Researcher: Which part of the target does the binder cover, and what does that surface offer?

Modeller: A stretch of helix and the loop leading into it. The surface is mixed: positive and negative charges lie close to an exposed aromatic ring, so a binder can use both charge pairing and nonpolar packing. The target is a zinc-finger-containing protein from Xenorhabdus, and the sequence may be only one domain of it.

Researcher: These are the two chains I'm starting from. The binder is a nanobody, and both are numbered sequentially along the chain shown.

Target sequence: DIPMGSLADKKTRQARVSAHRYFDDVVRSRNLERTEAYQWLARQLDISFNTCHFGWFDTDMCKKAESICRRFK

Starting binder: QVQLVESGGGLVQAGGSLRLSCAASRRTDDLAQVAWFRQAPGKEREFVAKIRWYSDKTTYGDSVKGRFTISRDKGKNTVYLQMDSLKPEDTAVYYCAANTFVARTTNADDYQYWGQGTQVTVSS

In silico complex, binder last:
């Protein structure tokens, strides 16, 4: 059977989708280039640009990113 | 709201150099771009240069390309305009302008915040 990791993966995937949606709103509302918006987000999260990828975020990072994007919007 | 204060203007001989500063008040987390415009008497406001706040990408007006450099100090809320090889035609009031979004054009009408301006006079 599939271990509890499958449930955790689902919550993480859902958090990534939600955070990415708010990020996309920032890109559109501020007319930023996508790369430029990732540079901004990386700075806000205090991580390198090269590691700023939603697919690599855990749930906590996703919630942090979402909160940042909501305030910036 | 952002307040912008220009400094560094003055009188200089042709061929000389000046460095303008634009200090932005409040947190700059909201800025997307900062630009310099200039206005000579009897003329419309002319785009000089802009810098994208997060990417540091720069754009220059044709009349200043190669002579002027826009920059900013990372970690400071200050944008600079280094003006080299100045000509009498560069005489104008120089304005700092900023947006919380990237303007679609270089038209002055697309900019949200403006400084009061600093006079640059280039004598022949």
């Amino acid at each position: 059977d599939i271990p509890m990791g499958s449930l955790a993966d689902k919550k993480t995937r859902q958090a990534r989708v939600s955070a990415h949606r708010y990020f996309d709103d920032v890109v559109r509302s501020r007319n930023l280039e996508r790369t430029e918006a990732y540079q901004w987000l990386a700075r806000q999260l205090d991580i390198s640009f090269n590691t700023c990828h939603f697919g690599w975020f855990d749930t906590d990072m996703c919630k942090k990113a979402e909160s940042i994007c909501r305030r910036f919007k | 709201q952002v307040q912008l204060v220009e400094s560094g203007g003055g009188l200089v001989q042709a061929g000389g150099s000046l460095r303008l500063s634009c200090a932005a008040s409040r947190r700059t987390d909201d800025l997307a771009q900062v630009a310099w415009f200039r206005q000579a008497p009897g003329k419309e406001r002319e785009f000089v240069a802009k810098i994208r706040w997060y990417s540091d990408k720069t754009t220059y007006g044709d009349s200043v390309k190669g002579r002027f450099t826009i920059s900013r100090d990372k970690g400071k809320n200050t944008v600079y305009l280094q003006m080299d090889s100045l000509k009498p035609e560069d005489t104008a009031v120089y304005y700092c302008a900023a947006n919380t979004f990237v303007a679609r054009t270089t038209n002055a009408d697309d900019y949200q915040y403006w400084g009061q301006g600093t006079q640059v006079t280039v004598s022949s």

Modeller: The structures and the verdicts on binding are all computed; nothing here has been measured. In the starting model, binder R52 and K57 in CDR2 form salt bridges, R52 with target E33 and E36, K57 with target E33. Binder Y54 packs against target W40. From CDR3, F101 lies on target R30, while the backbones of T100 and V102 hydrogen-bond to R30, and V102 also reaches target N31. The backbone of D30 in CDR1 adds another bond to R30. This is the first reference.

Researcher: Take Y54 in CDR2, the residue against target W40. Does Y54L leave binding intact?

Modeller: No, it is predicted to impair binding. The reference has tyrosine packed on W40; with leucine, the model settles on no pose it trusts. Leucine is nonpolar but has no ring, so a likely reason is the loss of aromatic packing against W40. The reference stays as it is.

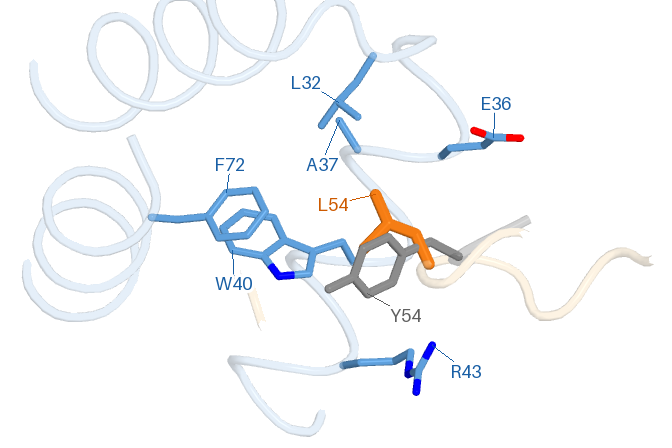
Close-up of Y54L, with the old side chain in gray, the new one in orange and target residues including W40, E36 and R43 in blue. Dashes in these pictures mark polar contacts in a single prediction; the description keeps to bonds found in a majority of the models.

Researcher: Next, S55D/R104K. S55 is in CDR2, lightly touching target E36 and Q39; R104 is in CDR3, grazing target N31. Is binding lost?

Modeller: Yes, binding is predicted to decline, and no reliable pose emerges. S55D puts a negative charge near the negative E36, which probably doesn't help, whereas R104K keeps its positive charge. The design doesn't separate the two, so neither can be blamed outright. The reference is unchanged.

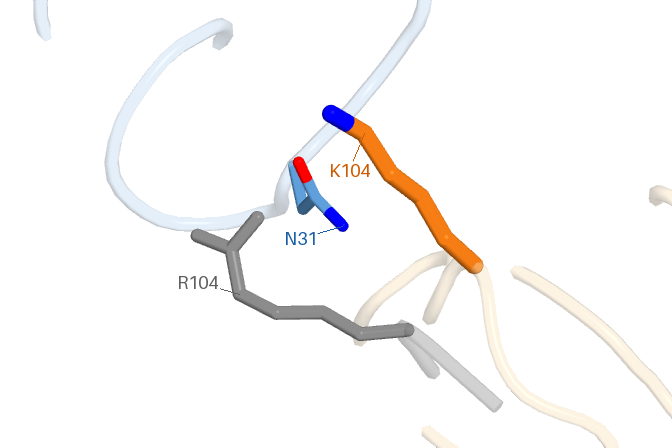
Close-up of R104K beside target N31, with the variant laid onto the earlier design's pose.

Researcher: How would you describe the impact of S55Y/F101Q on binding? One substitution enlarges that CDR2 serine, and the other replaces the CDR3 phenylalanine lying on target R30.

Modeller: Negative, most likely, by the model's estimate. F101 packs on R30 in the reference, but the variant's contacts can't be read with confidence. Glutamine is polar and lacks the ring that sits against the arginine, which may contribute. S55Y changes at the same time, so the cause stays open, and the reference carries on.

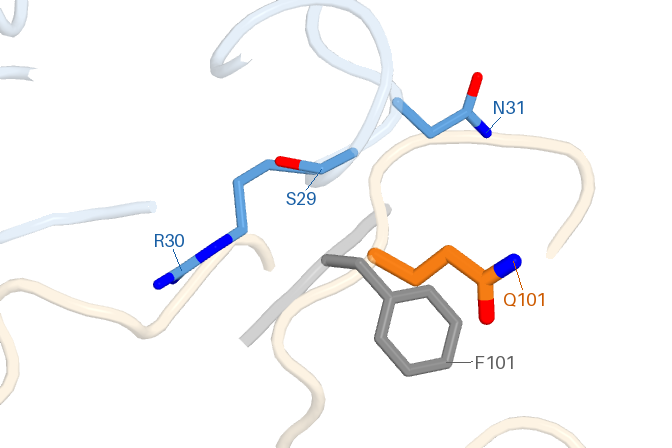
Close-up of F101Q near target S29, R30 and N31, with the variant laid onto the earlier design's pose.

Researcher: Classify Y54L/V102P as affinity-enhancing, affinity-reducing or neutral. V102 is the CDR3 residue whose backbone bonds to target R30 and N31.

Modeller: Affinity-reducing, as predicted. Y54L already scores worse alone, so it may account for some of this. V102P is a risk of its own: proline has no backbone N–H, a poor feature where the backbone does the bonding. The model offers no dependable pose to show which contacts survive. The reference holds.

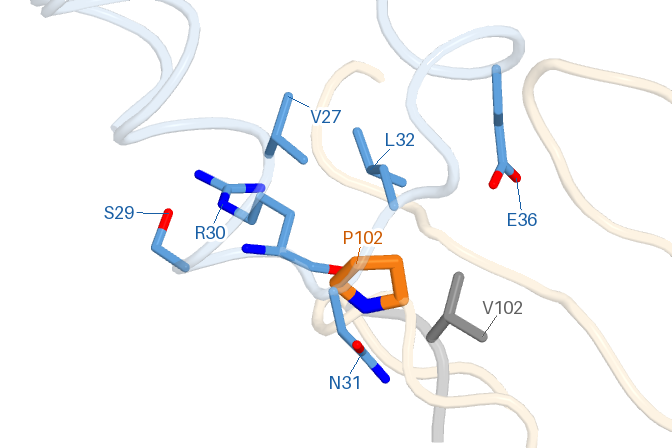
Close-up of V102P with target R30, N31, L32 and E36 among the residues drawn, the variant laid onto the earlier design's pose.

Researcher: S55N/V102I is gentler: serine to a larger polar residue, valine to a slightly larger nonpolar one. Does it leave binding intact?

Modeller: No, the prediction is that it impairs binding. Isoleucine could in principle keep V102's backbone bonds to R30 and N31, and asparagine adds no charge beside E36 and Q39. With no trustworthy pose, the contacts don't explain the decline or assign it to either substitution. Neither is carried forward.

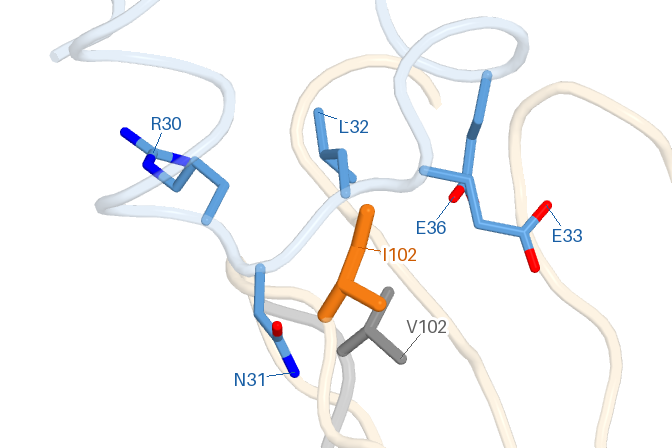
Close-up of V102I near target R30, N31, L32, E33 and E36, with the variant laid onto the earlier design's pose.

Researcher: Now CDR1. A32 lightly touches target L32 and E36. Is binding lost with A32K/F101M?

Modeller: Yes, it is expected to weaken. A lysine at 32 might have paired with E36, but no confident placement supports that. Methionine at 101 is nonpolar yet has no aromatic ring to lay on R30, a possible weakness. The two effects can't be told apart here, and the reference remains.

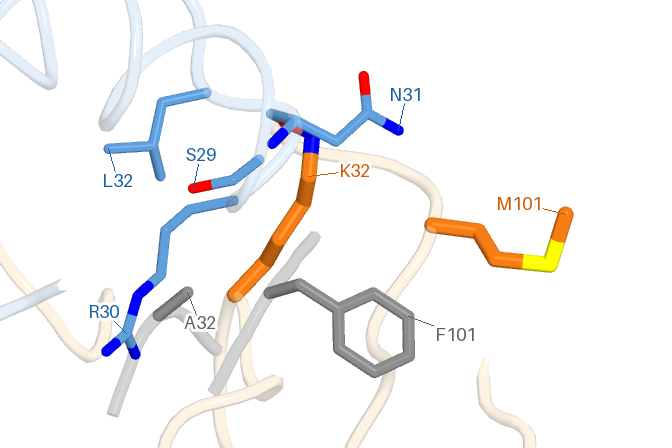
Close-up of A32K and F101M with target S29, R30, N31 and L32.

Researcher: And the opposite charge, on its own: how would you describe the impact of A32E on binding?

Modeller: Negative, most likely, according to the prediction. Alanine makes only light contact with L32 and E36 of the target, and the glutamate version yields no pose worth trusting. A plausible reason is that it brings a negative charge towards the negative E36. This substitution stands alone, so the decline belongs to it. The reference keeps A32.

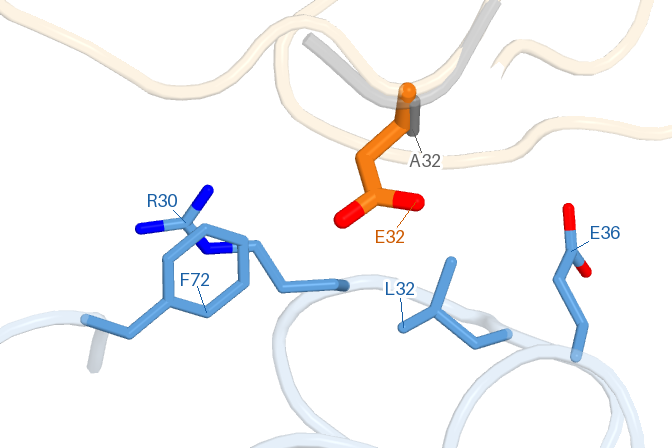
Close-up of A32E near target R30, L32, E36 and F72, with the variant laid onto the earlier design's pose.

Researcher: Same position, but nonpolar and uncharged. Classify A32L as affinity-enhancing, affinity-reducing or neutral.

Modeller: Affinity-enhancing, and the predicted gain is large. The new binder L32 packs on target R30, L32 and F72, where alanine had only slight contact. Elsewhere, binder Y54 adds packing on target Q39 and R43 and a hydrogen bond to Q44. The likely reason is that leucine is long enough to fill a partly nonpolar patch that alanine leaves open. A32L is carried forward, and this design becomes the reference.

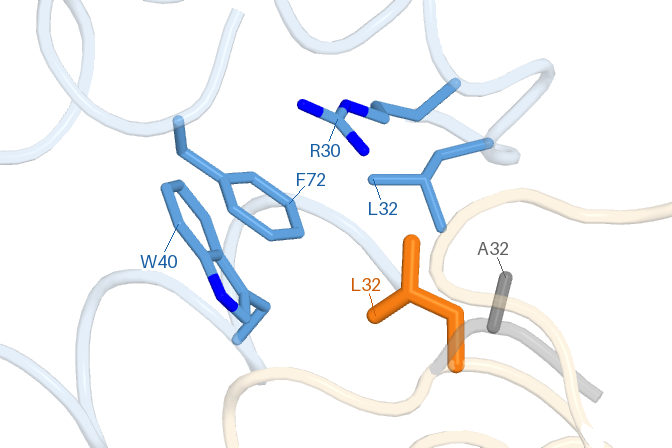
Close-up of A32L with target R30, L32, W40 and F72.

Researcher: On that reference, W53L/V102I. W53 is in CDR2 with no steady target contact; V102 still bonds through its backbone. Does this leave binding intact?

Modeller: Yes, and it is predicted to improve it, by a clear margin. I102 keeps the backbone bonds to R30 and N31 and the packing on N31, and adds packing on target L32. That extra nonpolar contact may help, but position 53 has no steady contact before or after, and the pair isn't split. V102I also appeared in the weaker S55N/V102I design, on the earlier reference, so its value may depend on what accompanies it. Both substitutions are carried forward in the new reference.

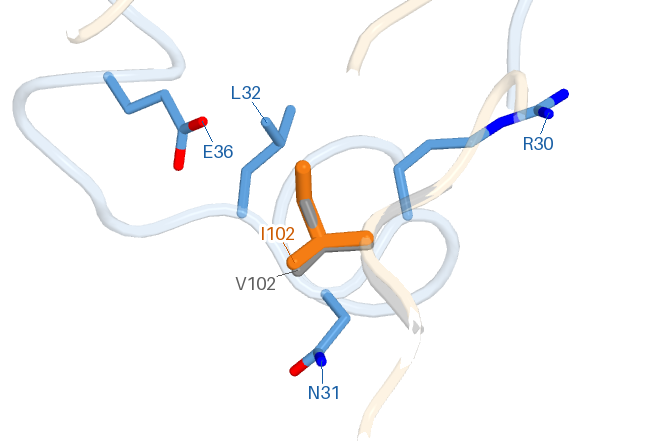
Close-up of V102I with target R30, N31, L32 and E36.

Researcher: F101Y/R104K keeps a ring at 101 and a positive charge at 104, where R104 now packs on target N31. Is binding lost?

Modeller: No, it is preserved, with the prediction about level with the reference. Y101 still packs on R30, and K104 still packs on N31. Keeping the aromatic ring and the positive charge seems to be enough. With no gain to keep, the reference retains F101 and R104.

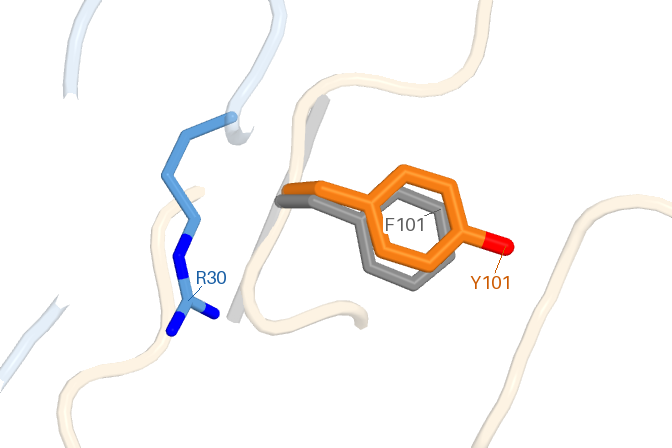
Close-up of F101Y against target R30.

Researcher: How would you describe the impact of Y54G/I102T? Y54 now touches target Q39, W40, R43 and Q44, and I102 touches R30, N31 and L32.

Modeller: Strongly negative, most likely, in the model's view. Glycine has no side chain to replace tyrosine's packing or its bond to Q44, and threonine is more polar than isoleucine next to target L32. Either could hurt, and the design can't apportion the damage; no confident pose shows what remains. The reference stands.

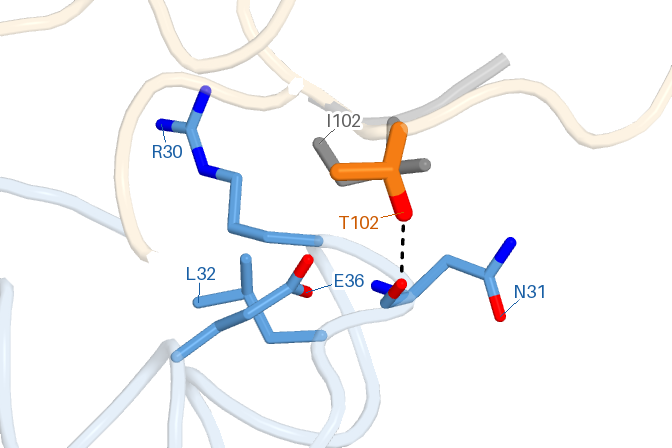
Close-up of I102T with target R30, N31, L32 and E36.

Researcher: Classify L32F/T100W: a larger nonpolar residue in CDR1, and a bulky one at T100 in CDR3, which makes a backbone hydrogen bond and a further hydrogen bond to target R30.

Modeller: Affinity-reducing, by a wide predicted margin. Binder L32 packs on target R30, L32 and F72 in the reference, but the variant has no pose firm enough to compare. Both replacements are much bulkier, so crowding is a reasonable suspicion, though not one the model can pin on either. The reference is kept.

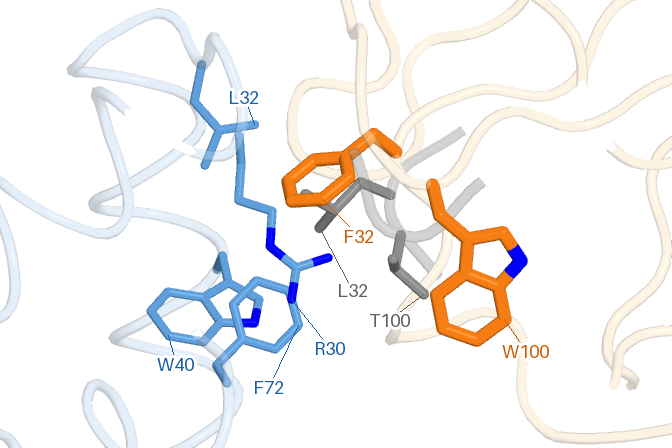
Close-up of L32F and T100W with target R30, L32, W40 and F72.

Researcher: A subtler pair, then: L32I/I102V, both still nonpolar. Does it leave binding intact?

Modeller: Yes, essentially untouched, according to the prediction. I32 keeps its packing on target L32 and F72 but loses R30. V102 keeps the backbone bonds and the packing on N31 but gives up target L32. The modest losses cost little overall, perhaps because both sites stay nonpolar. The reference keeps L32 and I102.

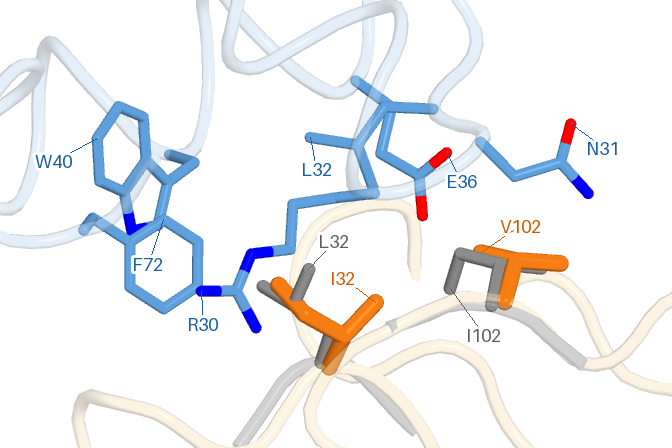
Close-up of L32I and I102V with target residues including R30, N31, L32 and F72.

Researcher: Is binding lost with D30I/R52K? D30 in CDR1 now packs on target F72, and R52 in CDR2 pairs with target E36.

Modeller: Yes, a decline is predicted. Yet I30 still packs on F72, and K52 forms salt bridges with both E33 and E36. The one listed loss is the packing of binder Y54 on target Q39, which seems thin as an explanation. The contacts don't settle the cause, and the reference is unchanged.

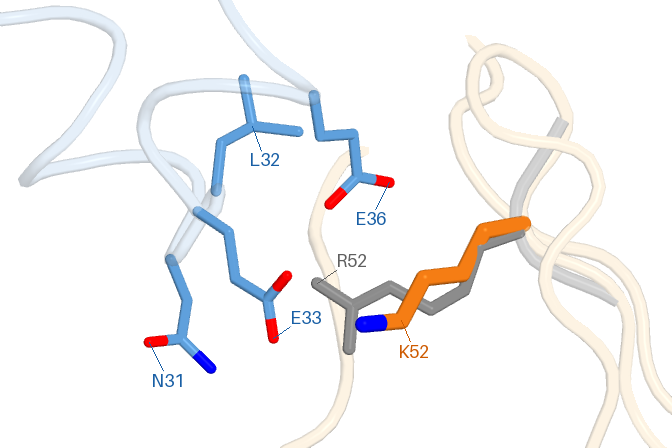
Close-up of R52K with target N31, L32, E33 and E36.

Researcher: How would you describe the impact of L32T/T100S, which makes position 32 polar and trims position 100?

Modeller: Negative, most likely, and the predicted drop is large. T32 packs only on target L32, losing R30 and F72. S100 keeps its backbone bond to R30 but not the additional one. Binder Y54 also loses Q39 and Q44, while D30 gains a backbone bond to R30. Less nonpolar contact at 32 probably matters, but the paired change prevents a firm assignment. The reference stays.

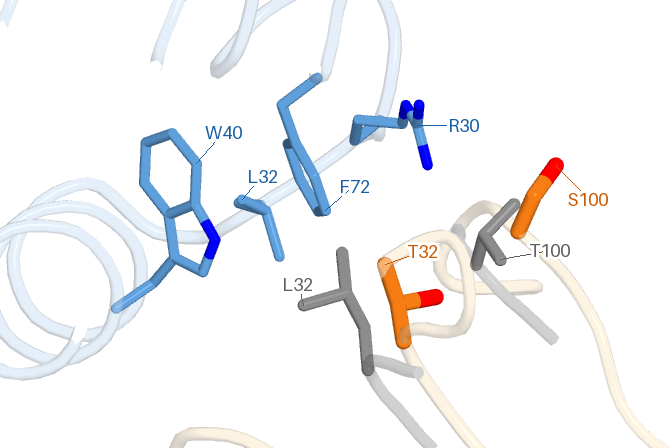
Close-up of L32T and T100S with target R30, L32, W40 and F72.

Researcher: Classify D56G, in CDR2, where the aspartate has no steady contact with the target.

Modeller: Neutral, by prediction. Glycine makes no steady contact either, which fits a position that adds little directly to the interface. The reference retains D56.

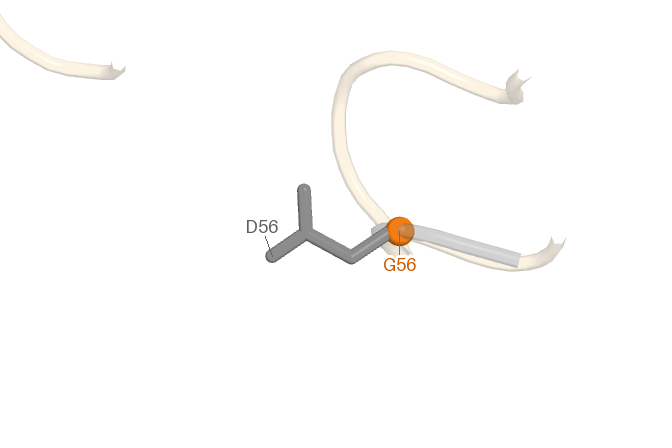
Close-up of D56G, with no target residue close enough to be drawn.

Researcher: Which design is best overall, then?

Modeller: The one carrying A32L, W53L and V102I, predicted to bind far better than the start. Confidence in its modelled interface is moderate.

Best binder: QVQLVESGGGLVQAGGSLRLSCAASRRTDDLLQVAWFRQAPGKEREFVAKIRLYSDKTTYGDSVKGRFTISRDKGKNTVYLQMDSLKPEDTAVYYCAANTFIARTTNADDYQYWGQGTQVTVSS

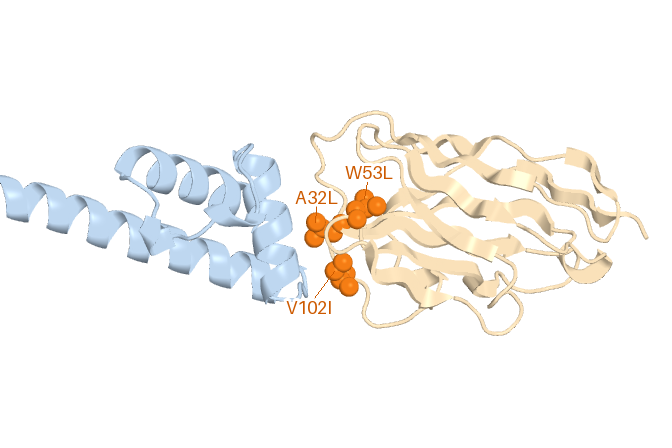
The whole final complex, with the target in pale blue, the binder in pale orange and the side chains that differ from the start as orange spheres.

Researcher: What does this target want from a binder?

Modeller: The predictions favor a medium-sized nonpolar side chain at binder position 32, facing target R30, L32 and F72. Leucine does well and isoleucine appears tolerated; glutamate is unfavorable, and lysine, threonine and phenylalanine fare badly in paired designs. At 54, keep tyrosine for target W40 and its neighbors: leucine alone is worse, and glycine appears in a much worse pair.

At 101, an aromatic ring suits target R30, with phenylalanine and tyrosine both acceptable. At 102, isoleucine or valine lets the backbone bond to R30 and N31; proline and threonine look risky, though neither is tested alone. Threonine at 100 is best left in place, since both designs that change it do much worse, again in pairs.

Positive charges at 52 and 57 suit target E33 and E36, although K57 is never varied and R52K comes in a weaker pair despite keeping its salt bridges. Serine at 55 is the cautious choice, as all three pairs that replace it decline. Position 104 seems to accept arginine or lysine, and 56 tolerates glycine. The main things to avoid are negative charge near E36, lost aromatic rings at 54 and 101, and polar or oversized residues at 32.